# Side-chain substitutions in a minibinder against ferritin

The target is ferritin from Bacteroidota.

Target sequence: MRIFTQPKKRKAMLSKNMESALNAQIRIEAESSQVYLAMASFAETQGFEGVSLFMYMHSDEERQHMLKFVKYINERGGHATISELSKPPLEYGSIKEMFQNLFDHEVKVSKSINDLVHISLQEQDYATHNFLQWYVAEQIEEEALARTILDKINLIGDDKGGLYLFDRDVQAITVQPSTASPAQ

Starting binder sequence: MRTDLTAEEIRFLGRKFRKLLLILRLMASSGPARRLSADQLARQRARYAPYLDQFGAFVAANPGRLRNPRVRFLRERVRDIDALFEEMEREARQ

Backbone model:
């Protein structure tokens, strides 16, 4: 006699091609989270607390981007898969080189999101197309932020005072309140 | 016509407001940084207006939610954003 219910068959609402592409994106978003975490760790060793906090927060955001894909695939009757991730670089050079790397990475992610949008349109998968628009808007914002930061850093150059103030500005804005009440 | 927000939506708006504050503060610096033009400021306002309007409508419809420290923190961030826009728009006209 069986002692538990029969497994339900899940009805796939995604093509195999779309599901495969979305699963590949899970890895890309997870690797983004890992790279930003590695940048945060490196910035901390270089004495840039503000940049370090910014990168920790960015890493957490990329993890949420990954989880949103996982949930979507499973909700549509697919199977979200968790794959092996590449090891991120150990060092990221100067603050300028680090943020150039961040910008280049965001552009690459934007291209991967555009590829998913292309697939969704070719297959008339309008539910997935609608889901992806959130990421399209997010990437536009991420690219604009990265460009703004790079423009500022390029103007600062090697001015140690300017880099100190930049780090302080980033720290002051990036710090989130915990669950604690406002200052008494 | 939704005017309430989930905890996840509140966190999402918090991230949006933090990013906008960073953009504005970096652009407001009087050092070697490039000054924002009136056109660039208008583009930032337009880009983030939906998020600011969504939060404003949420607070107006749900004043009791201000007991939540996270909601109060976001309201203060919106006030900071408004102040920076006003200052930077004034400077862009000079």

Every structure and binding outcome described here comes from computation rather than experiment.

## Trial 1: M27R

Relative to the starting binder, M27R greatly improves predicted binding. In the binder's first helix, M27 rests against target T148. Arginine keeps that contact, adds a hydrogen bond to T148 and forms a salt bridge with target D151. A long side chain with a charged tip appears to suit this polar patch. The variant becomes the parent sequence, on which further substitutions are made.

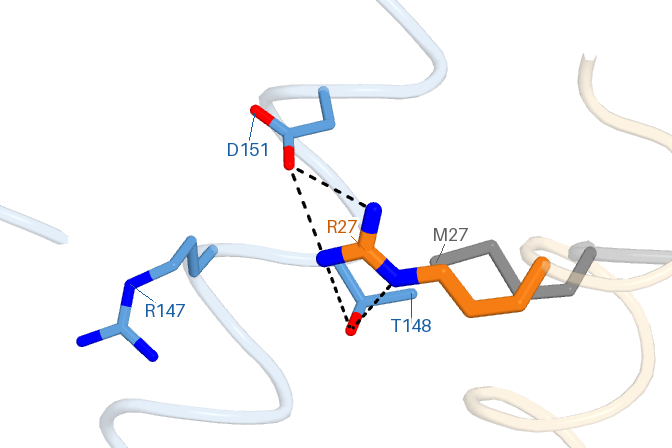
M27R, with the old side chain in gray, the new one in orange and target R147, T148 and D151 in blue. Each close-up shows one of several predicted models, with close polar atoms joined by dashes; some don't hold up in repeat predictions, and the text doesn't count them.

## Trial 2: A46D

Introduced into the parent sequence, A46D produces essentially no change in predicted binding. Neither residue at this helix 2 position makes lasting contact with the target, which may explain why the added charge is tolerated. A46 stays.

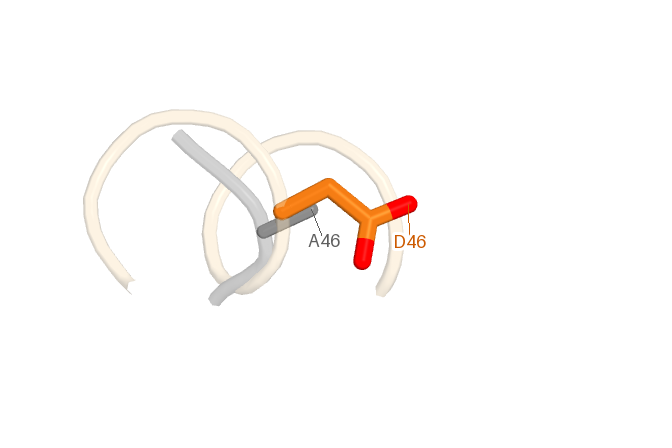
A46D, with no target residue near enough to show.

## Trial 3: F12K

F12K is expected to impair binding. In helix 1, F12 only grazes target W134, and lysine finds no stable partner. Nearby, binder K19 and Y48 lose their salt bridge and hydrogen bond, respectively, to target E141, so the cost may be partly indirect. The parent sequence keeps F12.

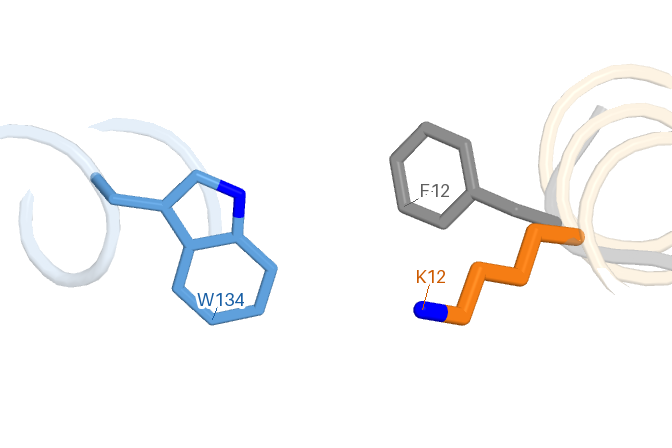
F12K beside target W134.

## Trial 4: F73L

With F73L, modelled binding stays about level with the parent sequence. Both side chains reach from helix 4 to target P177, suggesting that this contact does not need an aromatic ring. The substitution is not kept.

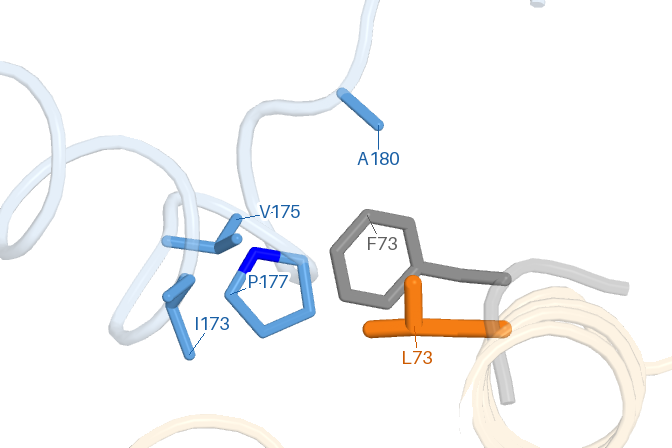
F73L with target I173, V175, P177 and A180.

## Trial 5: K16N and R77F

Together, K16N and R77F produce a large loss in predicted binding. In helix 1, K16 forms salt bridges with target E138 and E141. In helix 4, R77 donates hydrogen bonds to the backbone of target A172 and I173.

The variant docks differently, with N16 meeting target P177 and S178, and F77 holding no stable contact. Losing both sets of polar interactions plausibly unseats the binder, though the effects cannot be separated. Both substitutions are dropped.

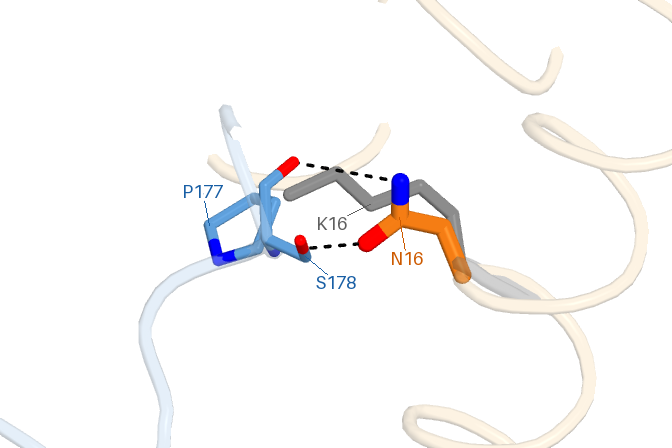
K16N near target P177 and S178, with the old binder superimposed on the new pose.

## Trial 6: R25V and F73N

The pair R25V and F73N is predicted to make little difference to binding. In helix 1, valine leans on target I173 as arginine does. In helix 4, asparagine retains contact with target P177 and adds a hydrogen bond to the backbone of target S178, while binder R77 stops packing against target I173. These changes may be minor or may cancel out. The parent sequence stands.

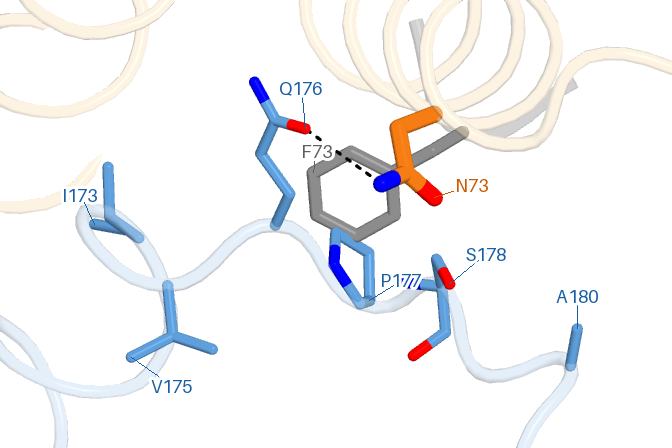
F73N with target residues including Q176, P177 and S178.

## Trial 7: R77W

Compared with the parent sequence, predicted binding deteriorates with R77W. Tryptophan merely brushes target I173 and Q176, and the hydrogen bonds to the backbone of target A172 and I173 disappear. Arginine's flexibility and multiple donors probably serve these carbonyls better than a rigid ring can. R77 is retained.

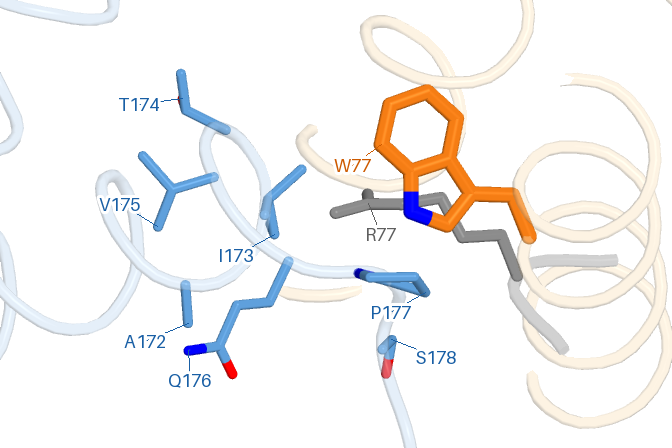
R77W alongside target residues A172 through S178.

## Trial 8: R27Y and R70Y

Placed in the parent sequence, R27Y and R70Y produce a steep drop in computed binding. Y27 still touches target T148 but lacks arginine's hydrogen bond to it and the salt bridge to target D151. In helix 4, position 70 trades target P177 for Q176, A180, S181 and P182. The lost polar bonds are a plausible cause, but this trial alone cannot assign the blame. The pair is discarded.

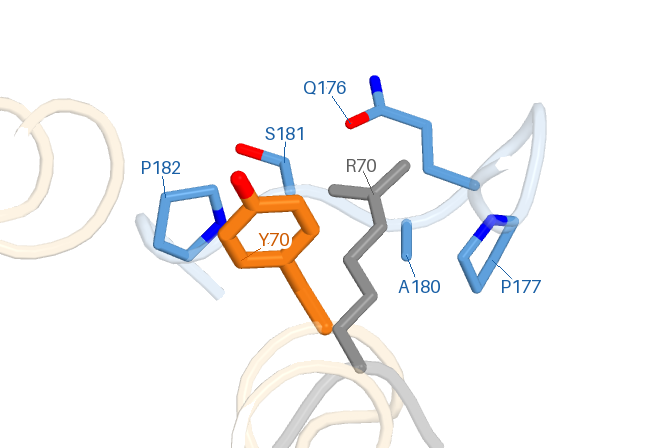
R70Y with target Q176, P177, A180, S181 and P182.

## Trial 9: P69R

P69R is expected to leave binding much as it is. This helix 4 position lies at the rim of the interface, where proline skims target P177 and arginine skims target S178 and T179. Such light contacts seem to offer little to gain or lose. P69 stays.

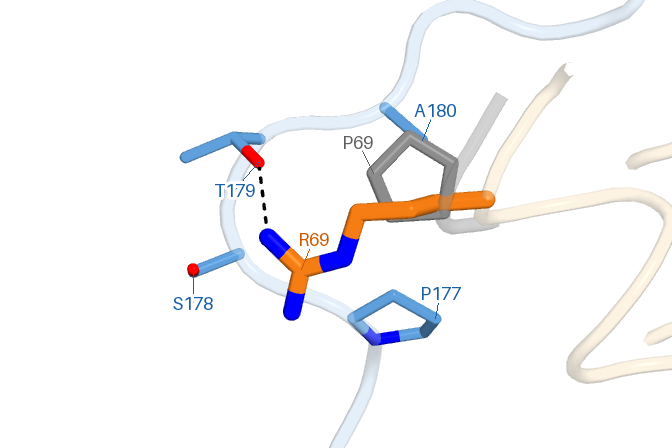
P69R near target P177, S178, T179 and A180.

## Trial 10: I23P

With I23P, predicted binding deteriorates sharply. I23 sits against target L145, and proline touches both L145 and T148 on the target, so the local contacts do not explain the loss. Proline lacks a backbone amide hydrogen and probably distorts helix 1. Consistent with this, binder K19, a turn away, loses its hold on target E141 and L145. The parent sequence keeps I23.

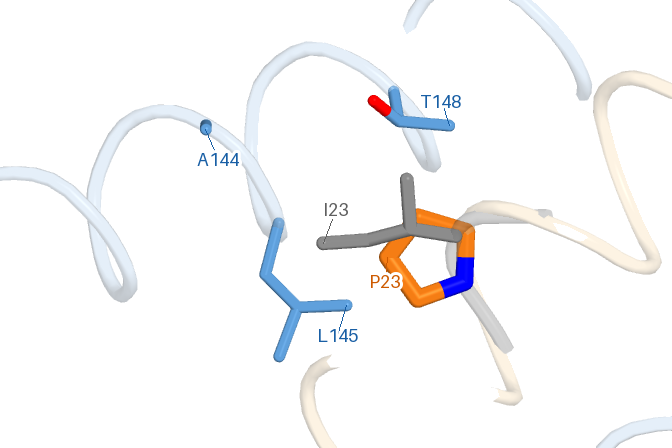
I23P with target A144, L145 and T148.

## Trial 11: R70Y

Introduced alone, R70Y produces a gain in predicted binding. Where arginine lies against target P177, tyrosine hydrogen-bonds to target Q176 and packs against both it and P182. Binder I10 also reaches target P182. A ring bearing a hydroxyl seems well matched to a loop that mixes prolines with polar groups.

This variant differs from that of trial 8 only at position 27, which points to R27Y as the cause of that loss. R70Y joins the parent sequence.

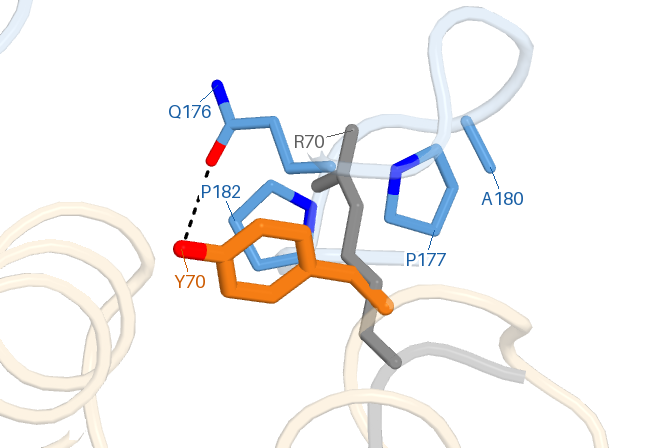
R70Y with target Q176, P177, A180 and P182.

## Trial 12: R18L

R18L is predicted to weaken binding. From helix 1, R18 touches target M57, I173 and T174, and hydrogen-bonds to target Q176 and the T174 backbone. Leucine keeps only the I173 contact. It is shorter and has no side-chain donors, which likely accounts for the decline. R18 stays.

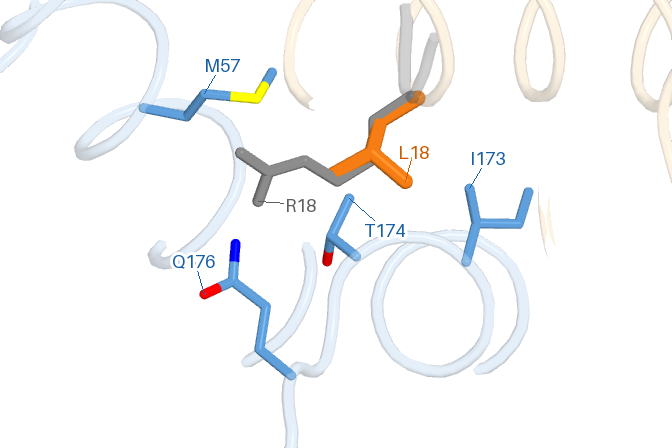
R18L among target M57, I173, T174 and Q176.

## Trial 13: R65G

Relative to the parent sequence, modelled binding worsens with R65G. In helix 3, R65 hydrogen-bonds to the backbone of target P182, whereas glycine makes no lasting contact. Binder A7 and N68 also lose touch with target A183 and P182, respectively. Arginine may help hold the target's tail in place, and glycine may also loosen the helix. R65 is retained.

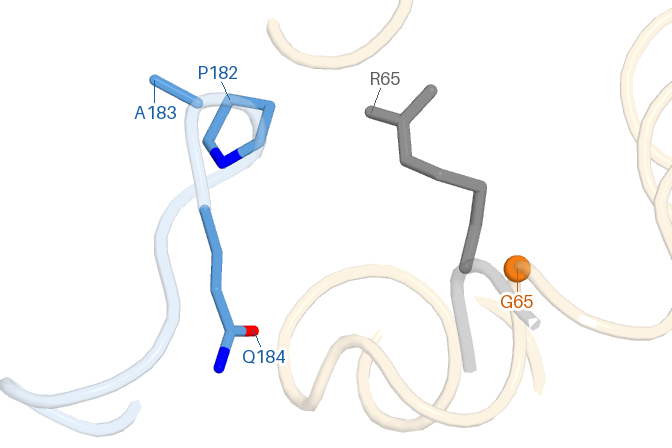
R65G beside target P182, A183 and Q184.

## Trial 14: R27M and F73S

Combined, R27M and F73S produce a large loss in expected binding. Methionine gives up the hydrogen bond to target T148 and the salt bridge to target D151, and finds no replacement. Serine touches only P177 of the target, where phenylalanine spans V175, Q176 and P177. Earlier trials make position 27 the likelier cause, although F73S is not tested alone. Neither is carried forward.

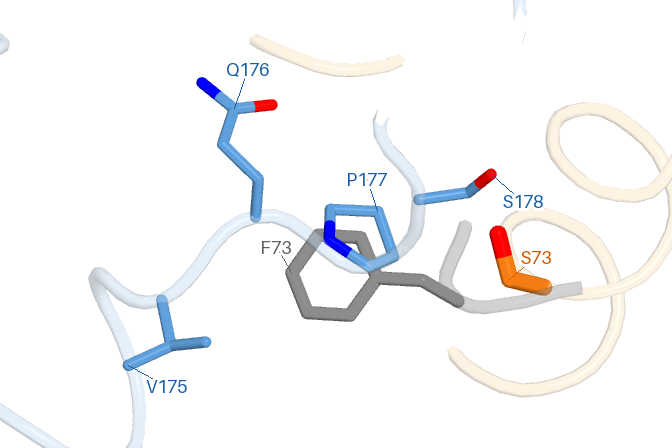
F73S with target V175, Q176, P177 and S178.

## Trial 15: R34L and R47F

R34L with R47F is predicted to improve binding. In the loop after helix 1, R34 touches target D151, while leucine also reaches target K152 and L155. In helix 2, R47 touches target E141, while phenylalanine adds target A137 and I140. Binder K19 also regains its salt bridge to target E141.

Neither arginine forms a salt bridge with the target in the parent sequence, so nonpolar replacements probably add packing at little cost. Their separate contributions are unknown, and both are kept.

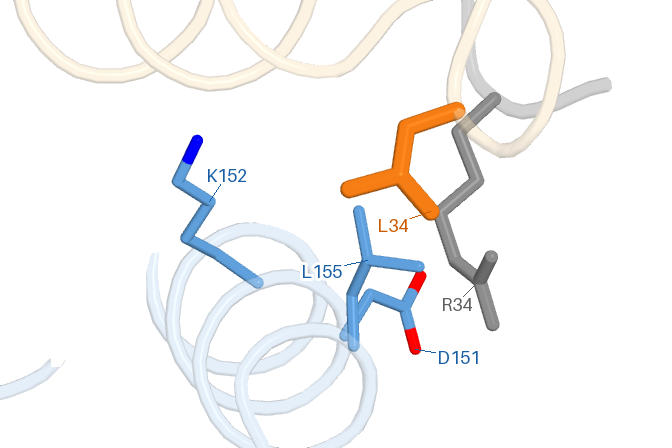
R34L with target D151, K152 and L155.

## The resulting design

The best design overall carries M27R, R34L, R47F and R70Y, and its predicted binding is far better than that of the starting binder.

Final sequence: MRTDLTAEEIRFLGRKFRKLLLILRLRASSGPALRLSADQLARQRAFYAPYLDQFGAFVAANPGRLRNPYVRFLRERVRDIDALFEEMEREARQ

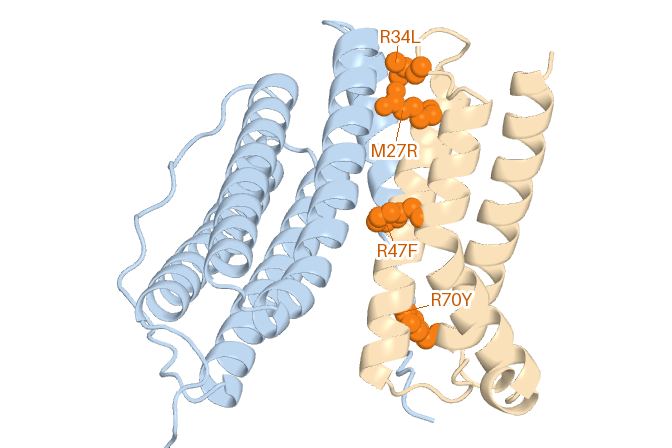
The whole final complex, with the target in pale blue, the binder in pale orange and side chains that differ from the start as orange spheres.

## What this target wants from a binder

The predictions favor a first helix that combines nonpolar packing with long, positively charged side chains. Binder L22, I23 and L26 cover the target surface around F54, L145 and I149, while binder K16 and K19 pair with target glutamates. The clearest preference is for arginine at binder position 27, facing target T148 and D151.

Along the target's C-terminal stretch, the models favor arginines at binder positions 18, 65 and 77, where they can donate hydrogen bonds to the backbone, and tyrosine at 70. Against the target's helices, they favor phenylalanine over lysine at binder position 12, and L34 and F47 as a pair. Binder positions 46 and 69 tolerate the substitutions tried, and 73 accepts leucine.

The predictions argue against proline within helix 1, and against replacing arginines that make salt bridges or hydrogen bonds. Arginines that only lean on the target appear to be better candidates for substitution.